# Editing an antibody Fv against an ArsR-type protein

The target was a bacterial HTH ArsR-type domain-containing protein. Its binding site combined strand residues with neighbouring helices and loops.

Target sequence: MTIEQLAASDEQRVRIFKALADPTRLQIIRTLKGSRTELNCGEIGERCEASKSNASYHFRTLREAGLILVRKEAQTKYIQLHYETFDTYLPGFLDSL

Starting Fv: VH: QVQLQQSGPRLVRPSQTLSLTCAISGDLSNSKYYYWSWIRQSPSRGLEWLGRTLLYYSDYNDYAVSVKSRITVNPDTSRNQFTLQLNSVTPEDTALYYCARMRLYNPYRTPLYFDYWGQGTLVTVSS VL: QSALTQPASVSGSPGQSITISCTGTSSDVERLKYVNWYQQHPDKAPKVLLYEVNKAASGVSSRFSGSKSGNTASLTISGLQAEDQADYHCSSYIFNQPYVFGGGTKLTVL

Residues are numbered sequentially along each chain, not by an antibody convention. At the start, CDR-H2 lay against target strand residues L69 to R71, while CDR-H3 and the light chain met the target helix carrying Y83, E84, D87 and T88.

All structures and binding effects described here were computed, not measured. Each trial was compared with the parent, the best design up to that point.

## Trial 1: heavy-chain K32R

The K32R variant and the parent were predicted to bind about equally. In CDR-H1, lysine had rested against target E38 and R71. Arginine formed a salt bridge with E38 but stayed near the positive R71, and heavy-chain R109 lost its hydrogen bond to the target R36 backbone. These changes may have cancelled, and the edit was not kept.

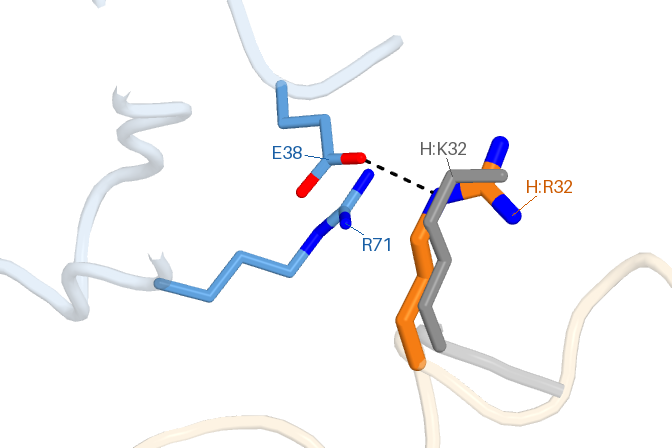
Heavy-chain K32R near target E38 and R71, with the old side chain gray, the new one orange and target residues blue. Throughout, dashed lines are the polar contacts of just the one model drawn; the text goes by what most predictions agree on, which may be fewer bonds.

## Trial 2: heavy-chain Y60I

Engineered into the parent, Y60I roughly preserved predicted binding. Both side chains at this CDR-H2 position packed against target L69, suggesting that an aliphatic group served as well as a ring. Tyrosine was retained.

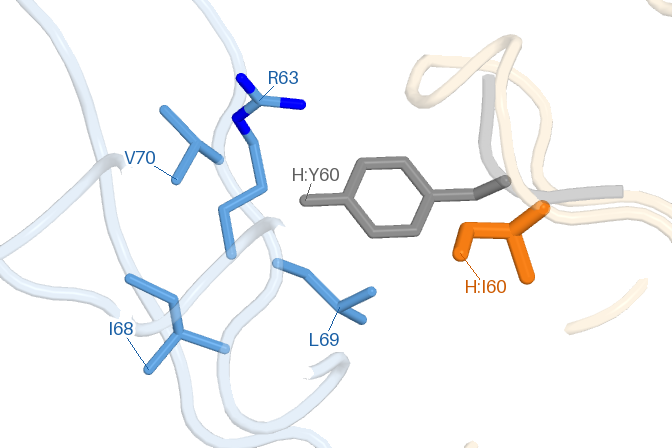
Heavy-chain Y60I beside target R63, I68, L69 and V70.

## Trial 3: heavy-chain K32R and light-chain Y93K/F95R

Binding was computed for heavy-chain K32R with light-chain Y93K/F95R, and the combination helped. R32 again paired with target E38. In CDR-L3, K93 kept tyrosine's hydrogen bond to target T88 and added a salt bridge to D87. R95 kept phenylalanine's contact with target M1, lost that with S9 and approached the like-charged R13.

Lysine's fit to the acidic helix offered a plausible explanation, but neither light-chain edit was tested alone. All three edits were carried forward.

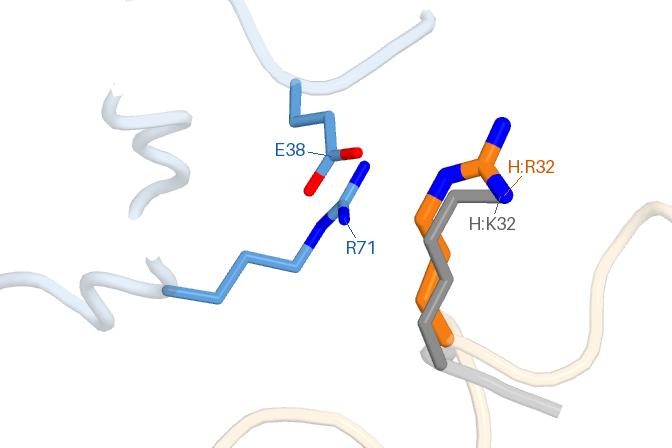
Heavy-chain K32R with target E38 and R71.

## Trial 4: heavy-chain R52N/Y57T/Y105R

When R52N/Y57T/Y105R was made, predicted binding fell sharply. In the parent's CDR-H2, R52 formed a salt bridge with target E84, and Y57 lay along target L69 to R71 while hydrogen-bonding to E38 and Q80. Y105 in CDR-H3 covered target Y83, E84 and D87. The variant could not be placed reliably, so its contacts were unknown, and it was discarded.

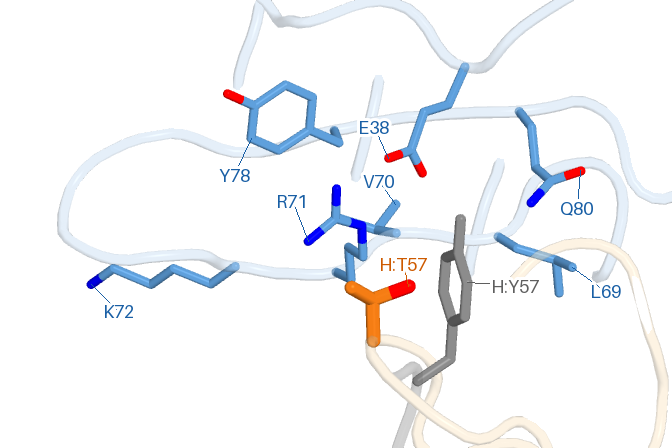
Heavy-chain Y57T overlaid on the parent's pose, near target E38, L69 to K72 and Q80.

## Trial 5: heavy-chain Y33T/Y35F/Y56Q

Modelling indicated that Y33T/Y35F/Y56Q would probably compromise binding. In CDR-H1, T33 lost tyrosine's packing against target Q80, while F35 still touched target H82 but lacked the hydroxyl to hydrogen-bond with it. Position 56 in CDR-H2 only grazed the target before and after. Either CDR-H1 loss could have been responsible, and the parent stood.

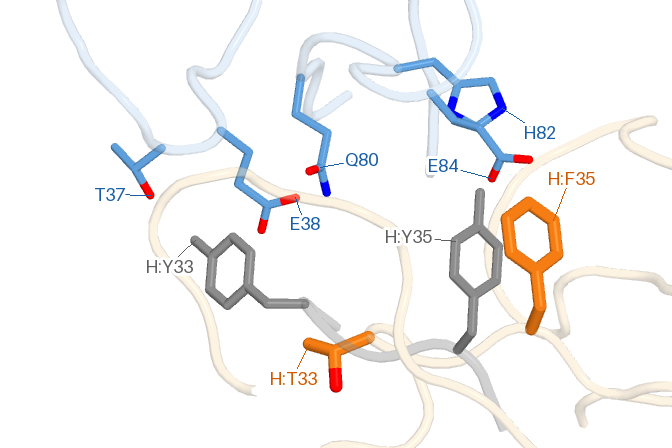
Heavy-chain Y33T/Y35F with target T37, E38, Q80, H82 and E84.

## Trial 6: heavy-chain R52S/L104H and light-chain K93V

Heavy-chain R52S/L104H with light-chain K93V was predicted to weaken binding greatly. The edits removed the positive partners of target E84 and D87 and put a polar ring in place of the CDR-H3 leucine touching target L69. Lost charge pairing was a reasonable suspect, but no dependable structure emerged to check it against. None of the edits was kept.

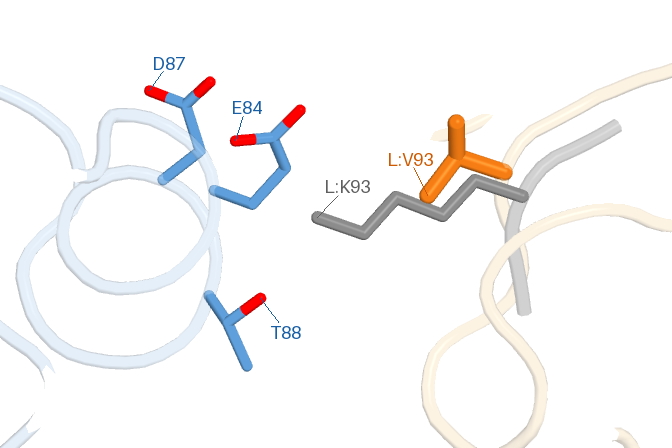
Light-chain K93V near target E84, D87 and T88.

## Trial 7: heavy-chain Y33T/L54I/Y105T

Against the parent, the Y33T/L54I/Y105T variant was predicted to bind far more weakly. I54 in CDR-H2 maintained leucine's contact with target L69, although heavy-chain L104 lost its own. T33 no longer reached target Q80, and T105 gave up the packing across target Y83, E84 and D87. Threonine was probably too small to replace these rings, though the losses were not separated. The variant was dropped.

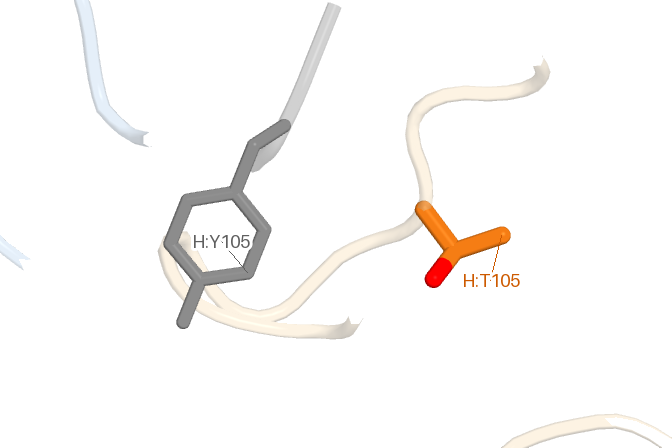
Heavy-chain Y105T, with the parent overlaid on the variant's pose and no target residue near enough to draw.

## Trial 8: heavy-chain S58V

Introduced into the parent, S58V tightened predicted binding. This CDR-H2 serine had no persistent contact in the parent, whereas valine packed against target R63 and V70 and made a backbone-to-backbone hydrogen bond with V70. Valine is nonpolar and favors extended backbones, which may have suited the target strand. Elsewhere, heavy-chain Y35 gained a hydrogen bond to target E84, and heavy-chain L104 left target L69. The edit was carried forward.

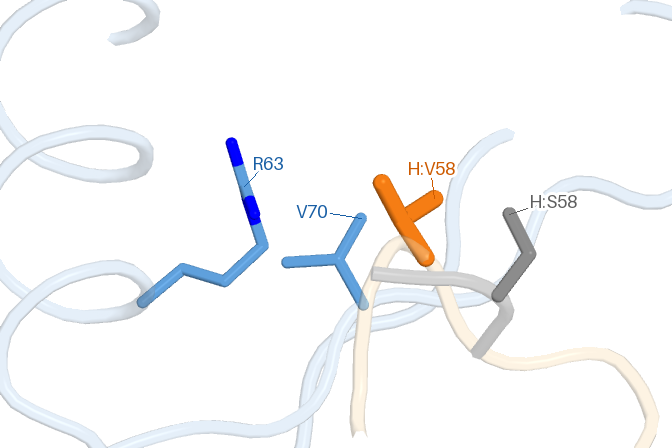
Heavy-chain S58V beside target R63 and V70, with the parent overlaid on the variant's pose.

## Trial 9: heavy-chain Y108W

Binding was modelled for Y108W, which improved it. In the parent, this CDR-H3 tyrosine rested against target R36. Tryptophan kept that contact and also reached target Y83, presumably because its larger ring system could span the two. This variant became the parent.

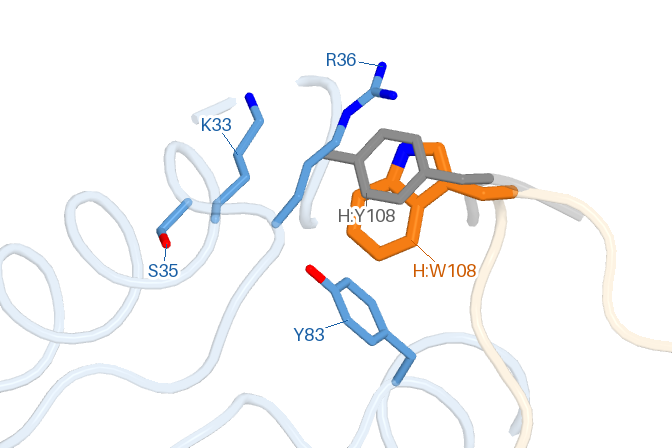
Heavy-chain Y108W among target K33, S35, R36 and Y83.

## Trial 10: heavy-chain V58S

When the reversal V58S was made, predicted binding went down. Serine retained the backbone hydrogen bond with target V70 but lost valine's packing against R63, V70 and K72, while heavy-chain L104 returned to target L69. Since the hydrogen bond survived, valine's advantage probably lay in side-chain packing. V58 stayed.

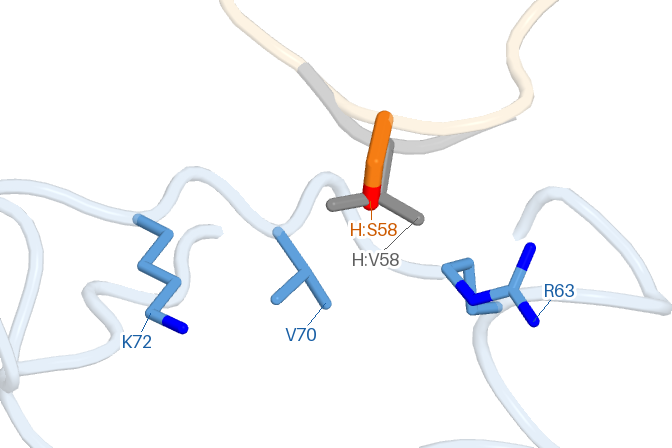
Heavy-chain V58S with target R63, V70 and K72.

## Trial 11: heavy-chain N106E

Modelling suggested that N106E would leave binding essentially untouched. Both residues at this CDR-H3 position merely brushed target Y83, and the new charge found no partner. Light-chain N96 gained a hydrogen bond to the target Q5 backbone, while heavy-chain Y57 lost its bond to target E38. The edit was not adopted.

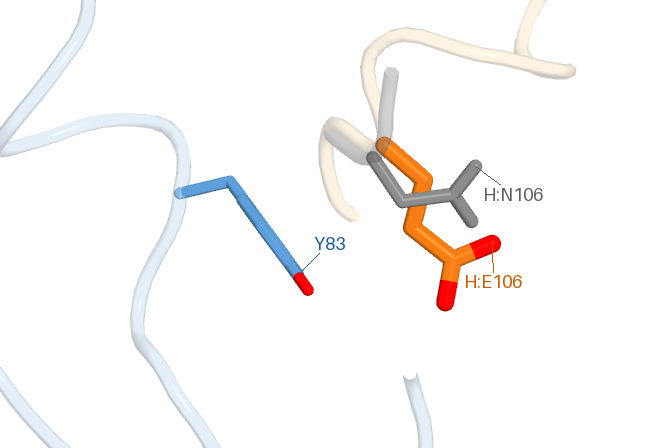
Heavy-chain N106E beside target Y83.

## Trial 12: light-chain Y34G

Y34G was predicted to leave binding much as it was. Glycine removed this CDR-L1 tyrosine's hydrogen bond to target D87. That bond apparently contributed little, perhaps because light-chain K93 also engaged the carboxylate. The parent was retained.

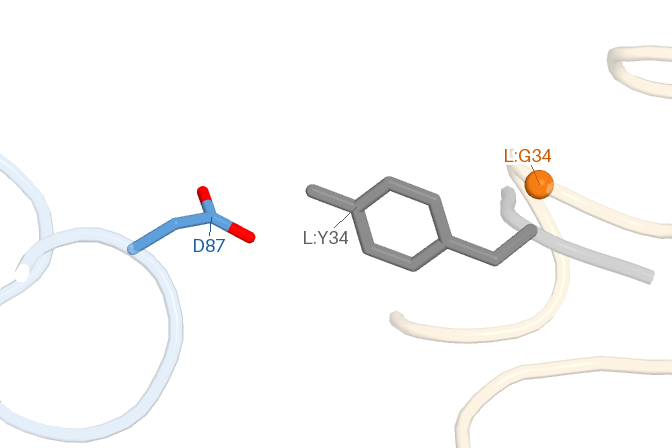
Light-chain Y34G near target D87.

## Trial 13: heavy-chain R32D/Y35R and light-chain N96G

The variant combining heavy-chain R32D/Y35R with light-chain N96G was predicted to bind much more weakly than the parent. R32 had touched target R71, Y35 had hydrogen-bonded to target H82 and E84, and N96 in CDR-L3 had hydrogen-bonded to target S9. Although the new charges looked complementary to target R71 and E84, no trustworthy pose resulted, leaving the cause unresolved. The edits were discarded.

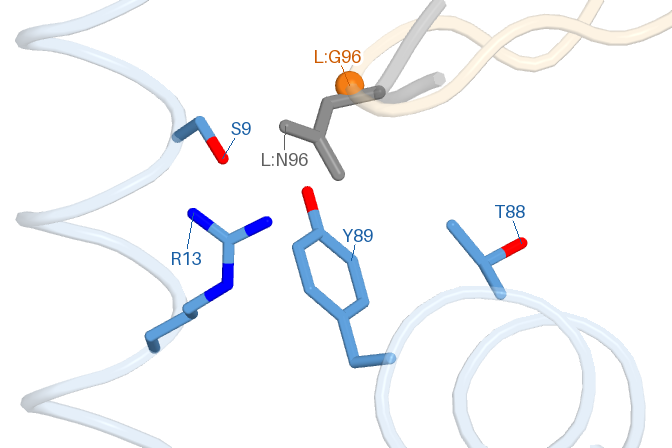
Light-chain N96G overlaid on the parent's pose, with target S9, R13, T88 and Y89.

## Trial 14: light-chain R31S

Built into the parent, R31S left computed binding about the same. Neither residue at this CDR-L1 position made lasting contact with the target, which probably explained the indifference. Arginine remained.

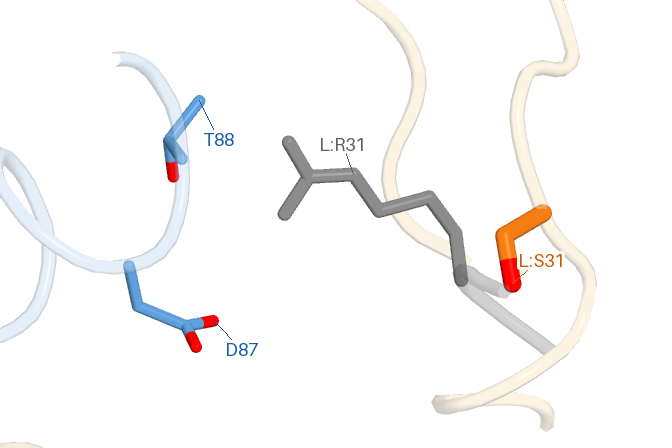
Light-chain R31S with target D87 and T88.

## Trial 15: heavy-chain Y35H/Y57V and light-chain N96V

Binding was computed for heavy-chain Y35H/Y57V with light-chain N96V, and the combination hurt. H35 lost the hydrogen bonds to target H82 and E84, only skimming the latter. Of tyrosine's contacts, V57 kept just target L69. V96 traded the hydrogen bond to target S9 for packing against M1 and Q5.

Heavy-chain Y56 gained a backbone hydrogen bond with target K72, apparently too little to compensate. No single edit could be blamed, and none was kept.

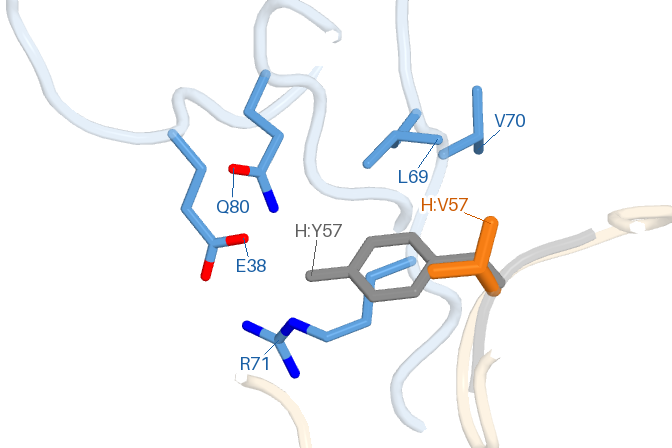
Heavy-chain Y57V near target E38, L69, V70, R71 and Q80.

## Trial 16: light-chain Y34N

With Y34N in place, predicted binding held roughly steady. Asparagine, like glycine, failed to maintain the hydrogen bond to target D87, further evidence that this bond was dispensable. The parent was unchanged.

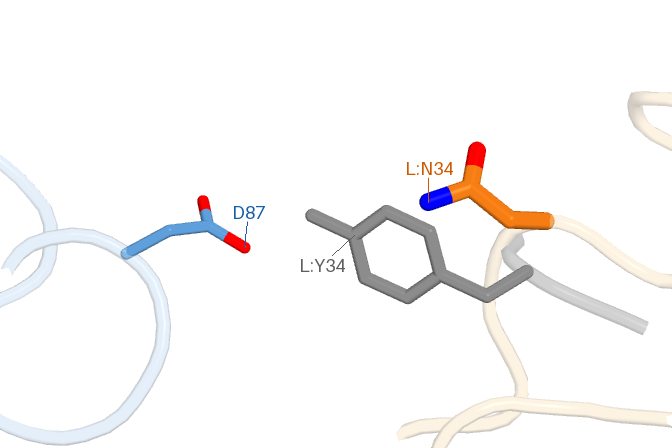
Light-chain Y34N beside target D87.

## Trial 17: heavy-chain Y57N

Modelling indicated that Y57N would probably make little difference to binding. Asparagine lost the hydrogen bonds to target E38 and Q80 and the packing against L69, but still touched V70 and R71 and hydrogen-bonded to the V70 backbone. Heavy-chain Y56 gained a backbone bond with target K72, while heavy-chain Y35 stopped packing against target E84. The new strand bonds may have offset the losses. Tyrosine was retained.

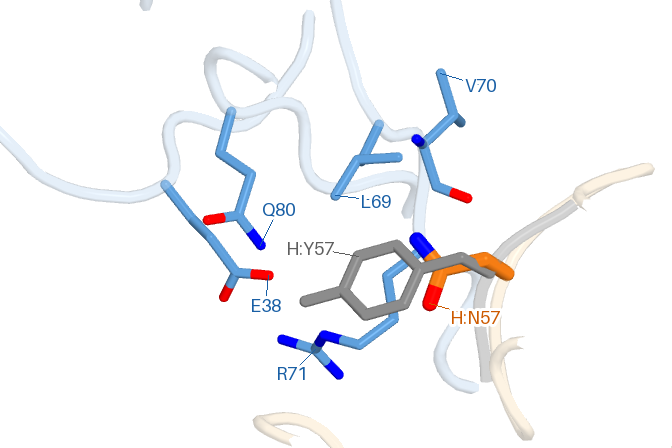
Heavy-chain Y57N with target E38, L69, V70, R71 and Q80.

## The final design: heavy-chain K32R/S58V/Y108W and light-chain Y93K/F95R

The best design arose in trial 9. It was predicted to bind far better than the starting Fv, and its interface was modelled with confidence.

Final Fv: VH: QVQLQQSGPRLVRPSQTLSLTCAISGDLSNSRYYYWSWIRQSPSRGLEWLGRTLLYYVDYNDYAVSVKSRITVNPDTSRNQFTLQLNSVTPEDTALYYCARMRLYNPWRTPLYFDYWGQGTLVTVSS VL: QSALTQPASVSGSPGQSITISCTGTSSDVERLKYVNWYQQHPDKAPKVLLYEVNKAASGVSSRFSGSKSGNTASLTISGLQAEDQADYHCSSKIRNQPYVFGGGTKLTVL

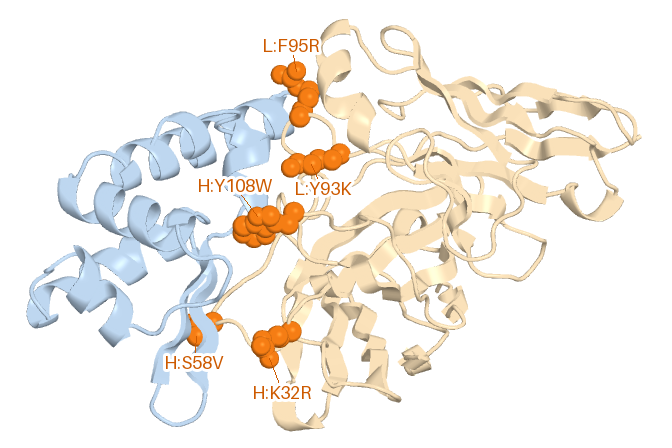
The final complex, with the target pale blue, the binder pale orange and side chains differing from the start as orange spheres.

## What the predictions favored

The clearest preferences were for added packing: valine at heavy-chain 58 against target R63, V70 and K72, and tryptophan at heavy-chain 108 spanning target R36 and Y83. Each was supported by a single-edit trial.

At the target's acidic helix, the predictions favored designs with positive heavy-chain R52 and light-chain K93 opposite target E84 and D87. These designs also had tyrosine at heavy-chain 35 for hydrogen bonding and at heavy-chain 105 for broad packing. This evidence came from combined edits, so individual contributions remained uncertain.

Light-chain 31 and 34 and heavy-chain 60 and 106 tolerated the replacements tried. Heavy-chain 32 accepted lysine or arginine, and heavy-chain 57 accepted an asparagine that bonded to the target strand. The changes to avoid, by these predictions, were a return to serine at heavy-chain 58 and combinations that stripped the acidic helix of its positive partners or of heavy-chain Y35 or Y105.